The target is a bacterial protein containing a dienelactone hydrolase domain. Its site centres on a hydrophobic strand, flanked by helices and an arginine-rich loop.

Target sequence: MIITDTESADLDTPTGLMRTYLFRPMAEGRYPGLVLFSEIFQVTGPIRRTAAMLASHGFVVAVPEIYHELEPAGTVLAYDEAGAERGNRHKVTKTLSSYDGDARAALDCLRSSPHRRRWKRRSKM

Starting minibinder, 93 residues: EEEELYFDIDESGVSITPDTDDDDSNFTPIPLVDDDEIDDDDFVIVVRPYYDKDGPQRVLFFYWPDEDGQLQALQIDLNEDDSKLSEFLEEFR

Structure prediction before any mutation:
Amino acid sequence: MIITDTESADLDTPTGLMRTYLFRPMAEGRYPGLVLFSEIFQVTGPIRRTAAMLASHGFVVAVPEIYHELEPAGTVLAYDEAGAERGNRHKVTKTLSSYDGDARAALDCLRSSPHRRRWKRRSKM
Amino acid sequence: EEEELYFDIDESGVSITPDTDDDDSNFTPIPLVDDDEIDDDDFVIVVRPYYDKDGPQRVLFFYWPDEDGQLQALQIDLNEDDSKLSEFLEEFR
């Protein structure tokens, strides 16, 4: 499917605004939702390619900036030793309840989206 | 996987240990979504990519609750298992 990757929203969480990038099919319709959680480097090129690939399969994909409390919106950490050290410092600083709050905000965003529907259930699992 | 272990293999095992001994430091924690707020028709997959240090190789960890509310996990290596990804995603579209 052809996708759109230009949308973002700043979501309210208990720990502040969380920039969240949206990837979805361009075609009109409602699609099942996905939350894509990045590595410690945030929304890098590889993460964006993964989000686009998932959206191309017929999904609305939300990609939050997981360290929104600790970095300015739009920040991407480099895939090198300095970026890894910085990201791992954030991982220790951010509380587990903060990650949970982010996930709830991202899920609420998808639930309220006019482009989202519930998953179709399969019993093969 | 037992209900009391909803982060059973998925958080401690799948996201940390499968094939990937020392690079678990790059993973973000798996969030705990309130199970009281999720039913089998109103949830989204939590996707966690893993990249090894050599670049384009990519592994995805998919987490979802099953019909009993128990957290399920699947690991897909995108460099080797493209058809497996499509088959998995088609079950939920």

All structures and binding changes here came from a computational model, and none was measured. Each design was compared with the parent sequence, meaning the best one so far. Replaced residues always belong to the binder, and the partners they touch belong to the target.

## Design 1: P29I, P49F, F92L

Binder Pro29 lay against target Lys91, Leu96 and Tyr99, Pro49 against Leu36 and Ile47, and Phe92 against Trp119, with a backbone hydrogen bond to Lys120. When these replacements were introduced, the predicted complex was weaker. Ile29 kept only Tyr99, Phe49 met Glu39, Pro46 and Ile47, and Leu92 lost the backbone bond. Losses at both ends of the interface may have added up.

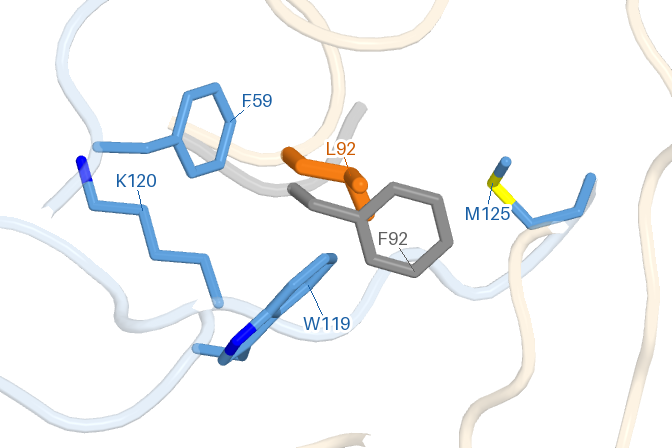
F92L near target Trp119 and Lys120, with the old side chain gray, the new one orange and target residues blue. Each close-up shows one of several predicted models, with close polar atoms joined by dashes; a bond that most other predictions lack is treated as absent in the text.

## Design 2: P29I, V44I, P49F

The same proline replacements came with V44I, where valine had touched target Gly33, Leu34, Val35, Leu107 and Leu110. This variant's computed binding was on par with that of the parent sequence, which was retained. The pose shifted, and Ile44 made a backbone bond to Val35. Either F92L had been costly in design 1, or V44I compensated here.

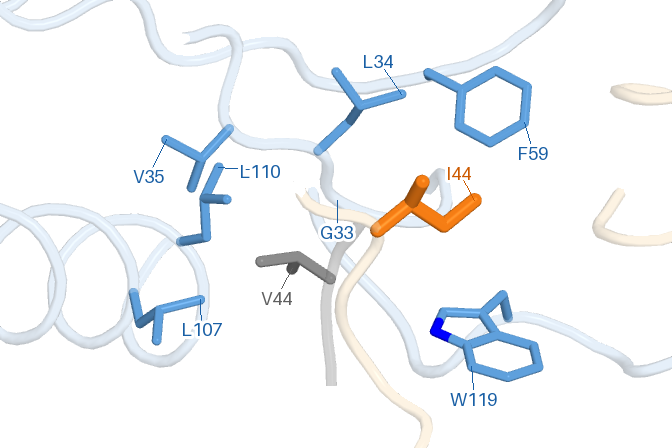
V44I beside target Leu34, Val35, Leu107 and Leu110.

## Design 3: E37I, V44I, R93Q

V44I was paired with replacements at Glu37, which grazed target Arg111, and Arg93, which touched Phe59 and bonded to the His57 backbone. Following these changes, the binder was predicted to bind more tightly, and it became the parent sequence. Ile37 settled against Asp100, Ala103 and Arg104, its backbone bonding to Arg111. Ile44 met Phe37, while Gln93 kept the His57 bond and added one to Arg117. Better coverage of the target helix plausibly helped, though no replacement was isolated.

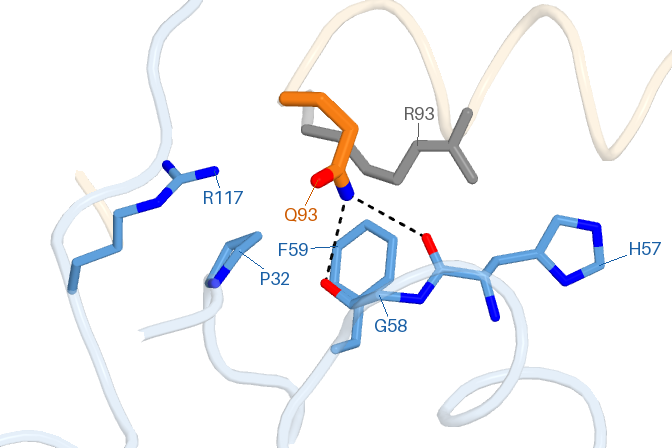
R93Q among target His57, Phe59 and Arg117.

## Design 4: V33S, P49F

Binder Val33 had no steady partner, and Pro49 now rested on target Glu39. The modelled interface with V33S and P49F was likely better, and both were carried forward. Ser33 hydrogen-bonded to Asp100 through both backbone and side chain, whereas Phe49 made no lasting contact. A small hydroxyl suits an exposed carboxylate, which offers an explanation without excluding a contribution from Phe49.

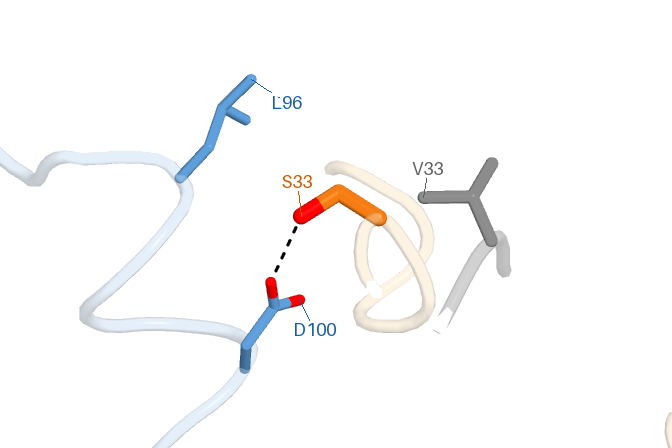
V33S near target Leu96 and Asp100.

## Design 5: D24L, I37H, I45L

Binder Asp24 brushed target Asn88, Ile37 lay on Asp100 and Arg104, and Ile45 lightly touched Val35 and Phe37. With all three replaced, the predicted complex was weaker. Leu24 found no partner, His37 kept Arg104 and bonded to Arg111 but left Asp100, and Leu45 only grazed Val35. Binder Leu32 also lost its backbone bond to Asp100, suggesting that the loop had loosened.

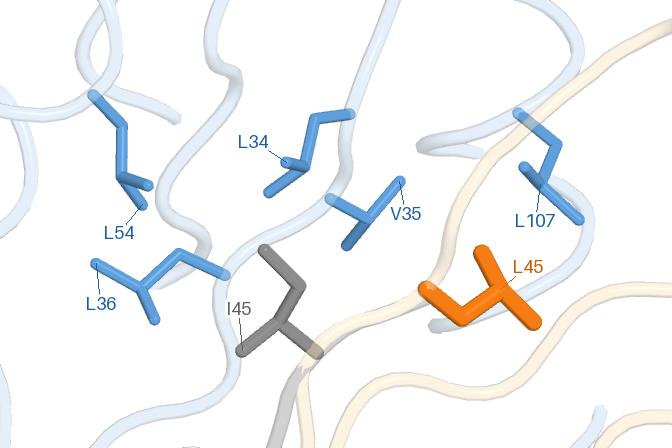
I45L beside target Leu34, Val35 and Leu36.

## Design 6: S15V, P31K, L89R

Binder Ser15 was free, Pro31 nestled among target Phe37, Tyr99 and Ala103, and Leu89 touched Leu54, His57 and Phe59. This variant's computed binding was weaker than the parent's. In a shifted pose, Val15 stayed free, Lys31 moved to Leu96, and Arg89 reached Pro32, Gly58 and Phe59. Long charged side chains probably suited these largely nonpolar patches poorly.

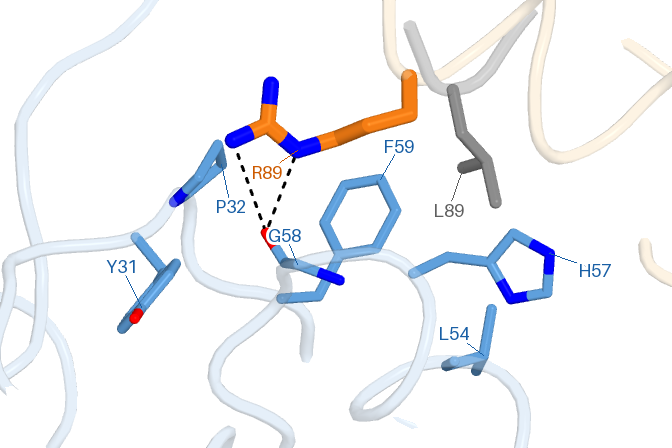
L89R among target Pro32, Leu54, His57 and Phe59.

## Design 7: D40E, Y51T, D77N

Binder Asp40 grazed target Arg111 and Arg118, while Tyr51 and Asp77 had no steady contacts in the parent sequence. Following these replacements, the binder was expected to bind more tightly, and it became the new parent. Glu40 merely brushed Arg116 and Arg118, and Thr51 and Asn77 stayed free, so their own contacts do not explain the gain. The effect may have been indirect, since binder Ile37 and Phe49 gained backbone bonds to Arg111 and Glu39, respectively.

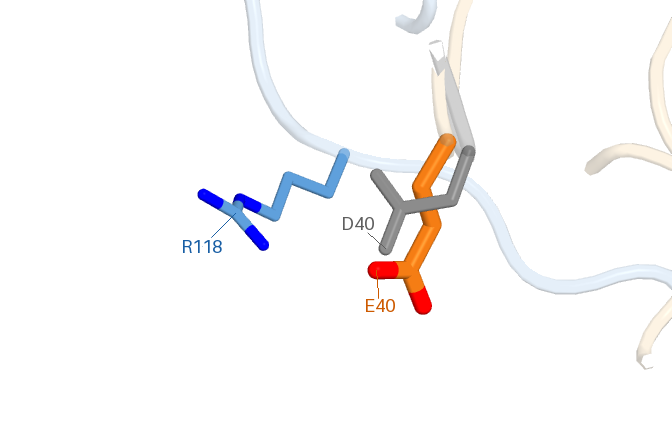
D40E next to target Arg118.

## Design 8: D34V, I38F, I45A

Binder Asp34 formed a salt bridge with target Arg104, Ile38 skimmed Leu107, and Ile45 lay against Leu34, Leu36 and Leu54. The modelled interface was likely far worse after their replacement. Val34 and Phe38 had no stable partners, and Ala45 kept only its backbone bonds to Val35 and Phe37. The lost salt bridge, lost packing and broken bonds from the binder loop to Asp100 could all have contributed.

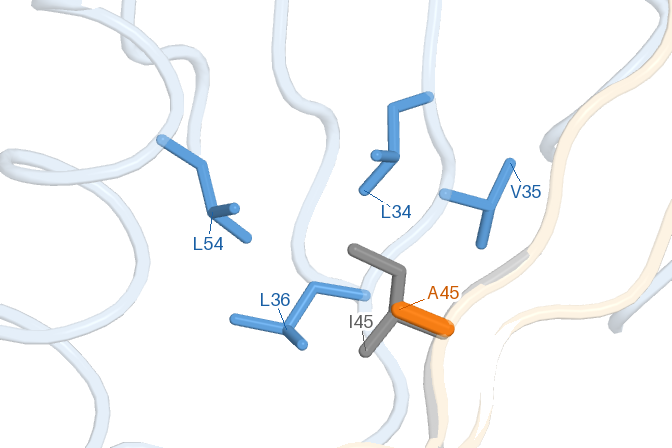
I45A facing target Leu34, Leu36 and Leu54.

## Design 9: P29I, R58E

Binder Pro29 rested on target Leu96 and Tyr99, and Arg58 had no steady contact. When P29I and R58E were introduced, the predicted complex was much weaker. Ile29 added Lys91, and Glu58 grazed Pro46, Arg49 and Thr50. However, the pose shifted, separating binder Pro31 from Phe37 and binder Leu32 from Asp100. Proline's rigidity may have helped to position this loop.

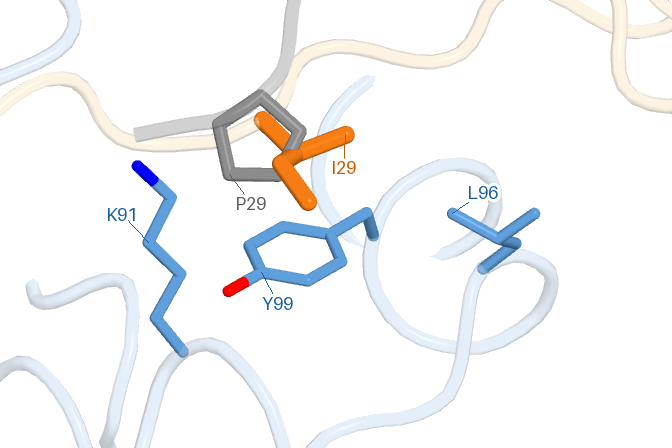
P29I against target Lys91, Leu96 and Tyr99.

## Design 10: I38F, F43A

Binder Ile38 just reached target Leu107, while Phe43 lay against Leu34 and Phe59 and paired with the Val35 backbone. Computed binding for this variant was far weaker than the parent's. Phe38 found no partner, Ala43 made only glancing contacts, and the pose moved. Removing the ring at position 43 may have unseated the strand, although I38F could share the blame.

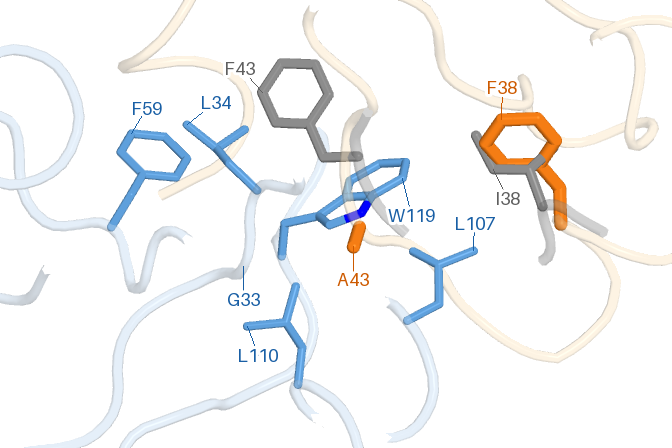
F43A and I38F with target Leu34, Phe59, Leu107 and Trp119.

## Design 11: F43A, S86E

The same Phe43 replacement accompanied one at Ser86, which hydrogen-bonded to target His57. The resulting binder was predicted to bind less tightly. Glu86 preserved that bond, and Ala43 kept the Val35 pairing but exchanged Leu34 and Phe59 for Trp119. Binder Trp64 and Pro65 lost Trp119. Backbone pairing apparently could not make up for the altered packing.

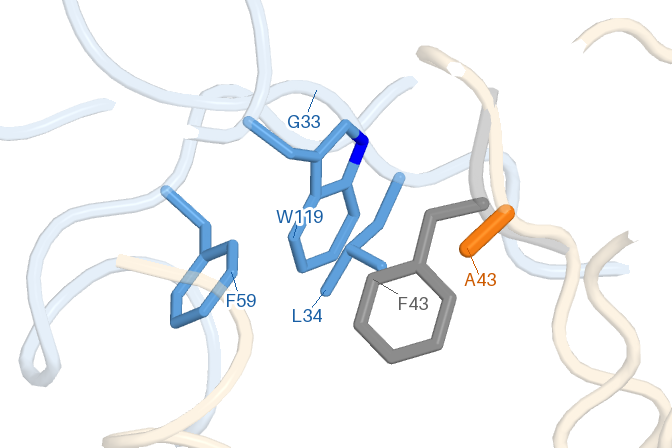
F43A among target Gly33, Leu34, Phe59 and Trp119.

## Design 12: P29L, F49D, F92L

Binder Pro29 touched target Leu96 and Tyr99, Phe49 covered Glu39 and Pro46, and Phe92 met Phe59, Trp119 and Arg121. With these replaced, the modelled interface was likely much worse. The pose shifted, Leu29 lost Leu96, and Leu92 lost Arg121. Asp49 put a negative charge beside Glu39, so repulsion probably compounded the thinner packing.

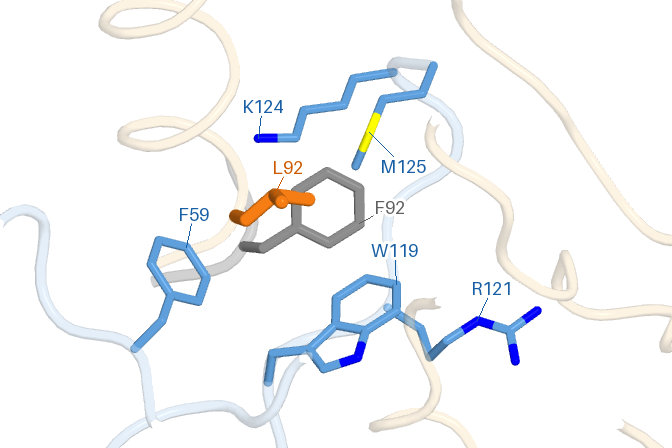
F92L near target Phe59, Trp119 and Arg121.

## Design 13: D34E, D41S, F43Y

Binder Asp34 and Asp41 formed salt bridges with target Arg104 and Arg118, respectively, and Phe43 touched Leu34 and Phe59. Once the replacements were made, the predicted complex was far weaker. Glu34 had no steady partner, Ser41 lost its salt bridge and a backbone bond to Arg116, and Tyr43 traded Phe59 for Trp119. Glu34 kept the charge yet missed Arg104, suggesting that geometry mattered too.

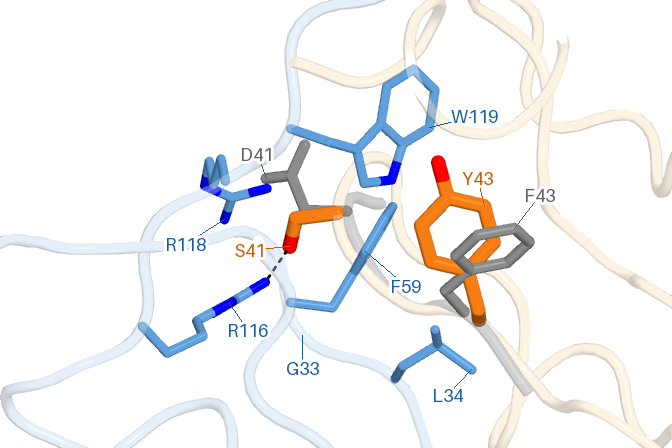
F43Y and D41S with target Leu34, Phe59, Arg118 and Trp119.

## Design 14: D10I, I45A

Binder Asp10 was unengaged, and Ile45 contacted target Leu34, Leu36 and Leu54. This variant's computed binding roughly matched that of the parent sequence, which stayed in place. Ile10 reached Tyr79, while Ala45 lost its packing but remained paired with Val35 and Phe37. Unless Ile10 compensated, the backbone mattered most here, and the large loss in design 8 probably involved its other replacements.

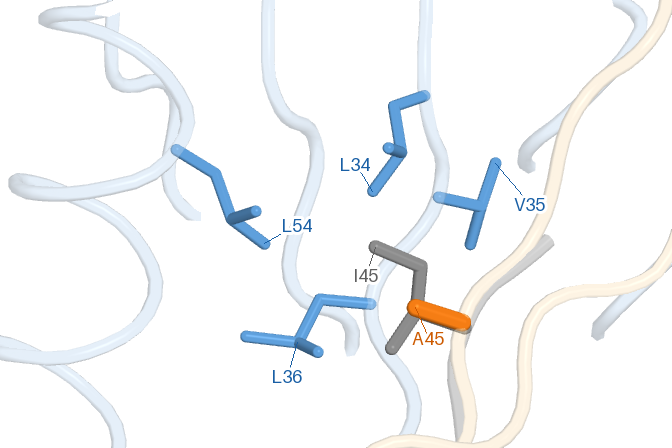
I45A beside target Leu34, Val35, Leu36 and Leu54.

## Design 15: L32I, D41E

The backbone of binder Leu32 bonded to target Asp100, and Asp41 engaged Arg116, Arg118 and Trp119. Following L32I and D41E, the binder was expected to bind much less tightly. Both new residues kept these contacts, although binder Pro65 lost Trp119 and binder Phe92 lost Phe59. The contacts do not readily explain so large a drop.

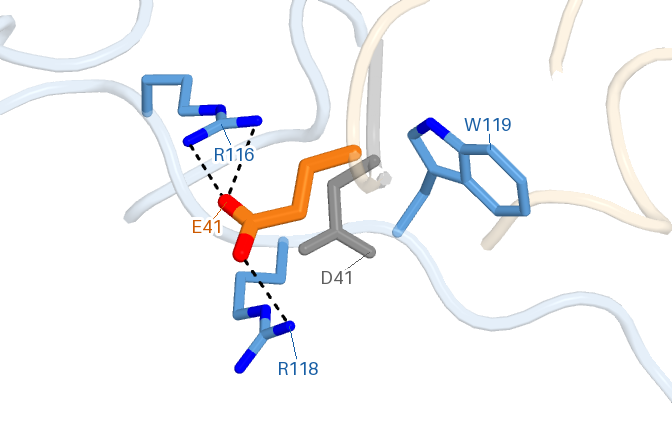
D41E beside target Arg116, Arg118 and Trp119.

## Design 16: F27Y, P31R, S86L

Binder Phe27 made a backbone bond to target Lys91, Pro31 sat among Phe37, Tyr99 and Ala103, and Ser86 bonded to His57. The modelled interface for this design was likely far worse. Tyr27 kept its bond, Leu86 touched His57 without one, and Arg31 moved to Leu96. As in design 6, the proline's pocket seemed to reject a long cation.

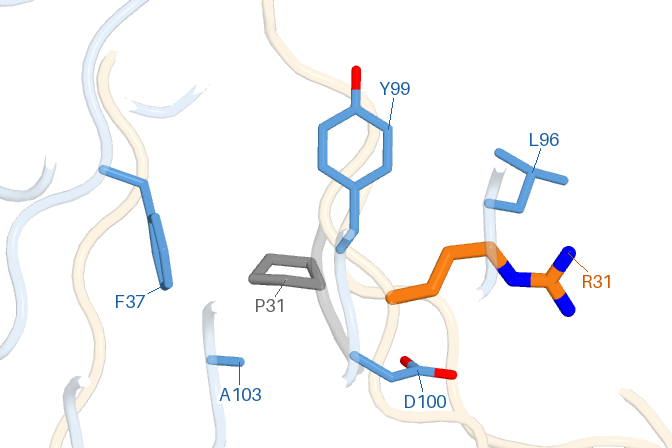
P31R with target Phe37, Leu96, Tyr99 and Ala103.

## Design 17: S33R, D34P, P65Q

Binder Ser33 bonded to target Asp100, Asp34 paired with Arg104, and Pro65 lay on Trp119. When all three were replaced, the predicted complex was much weaker. Arg33 and Gln65 only brushed the old partners, and Pro34 had none. An opposite charge near Asp100 apparently could not offset the lost hydrogen bonds and salt bridge.

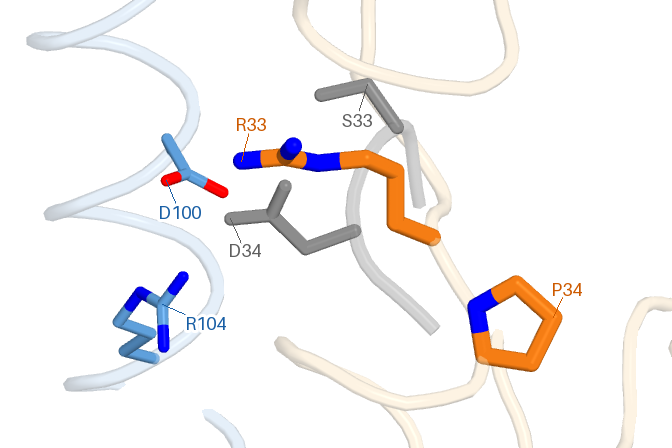
S33R and D34P near target Asp100 and Arg104, with the old binder laid onto the new pose.

## Design 18: D10T, P29I, F43A

Binder Asp10 was free, Pro29 touched target Leu96 and Tyr99, and Phe43 met Leu34 and Phe59. This variant's computed binding was far weaker than the parent's. Thr10 stayed free, Ile29 swapped Leu96 for Lys91, and Ala43 turned to Trp119 while remaining paired with Val35. Binder Leu32 and Ser33 lost backbone bonds to Asp100, so loop and strand probably both suffered.

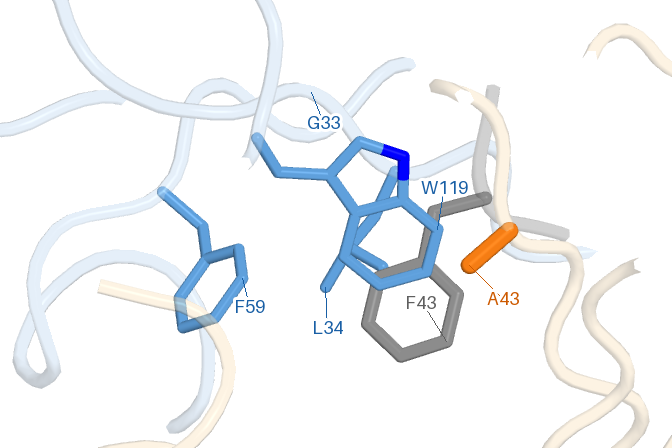
F43A near target Leu34, Phe59 and Trp119.

## What the target wants

Design 7 was the best overall, with predicted binding far better than at the start. It carried V33S, E37I, D40E, V44I, P49F, Y51T, D77N and R93Q.

Final sequence: EEEELYFDIDESGVSITPDTDDDDSNFTPIPLSDDDIIDEDDFIIVVRFYTDKDGPQRVLFFYWPDEDGQLQALQINLNEDDSKLSEFLEEFQ

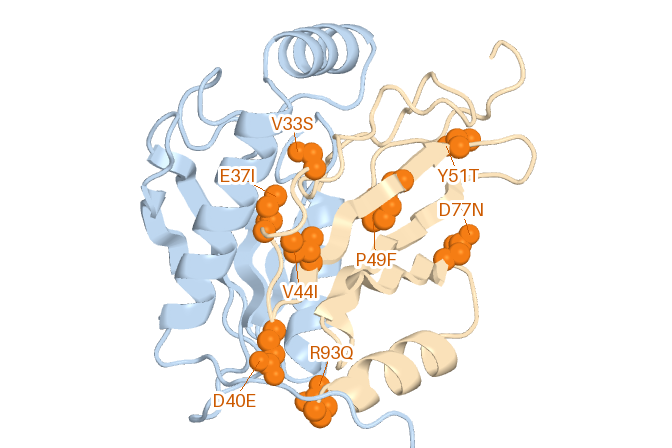
The final complex, with the target pale blue, the binder pale orange and side chains that differ from the start as orange spheres.

The predictions favored a binder strand paired with target Val35 and Phe37, with phenylalanine at binder position 43 against Leu34 and Phe59. Position 45 tolerated alanine in one combination. In the preceding binder loop, they favored prolines at 29 and 31 on the patch around target Tyr99, serine at 33 bonding to Asp100, and isoleucine at 37 against the helix. Every design that lost the bond between binder Leu32 and target Asp100 fared worse.

The favored binder also met target Arg104 and Arg118 with aspartates at 34 and 41. Its Pro65, Leu89 and Phe92 covered the surface around target Phe59 and Trp119, and its Ser86 bonded to His57.

The predictions disfavored long cations at binder positions 31 and 89, alanine or tyrosine at 43, an acid at 49 beside target Glu39, and even the conservative pairing of L32I with D41E. Because replacements always came in groups, each of these positional preferences remains an inference.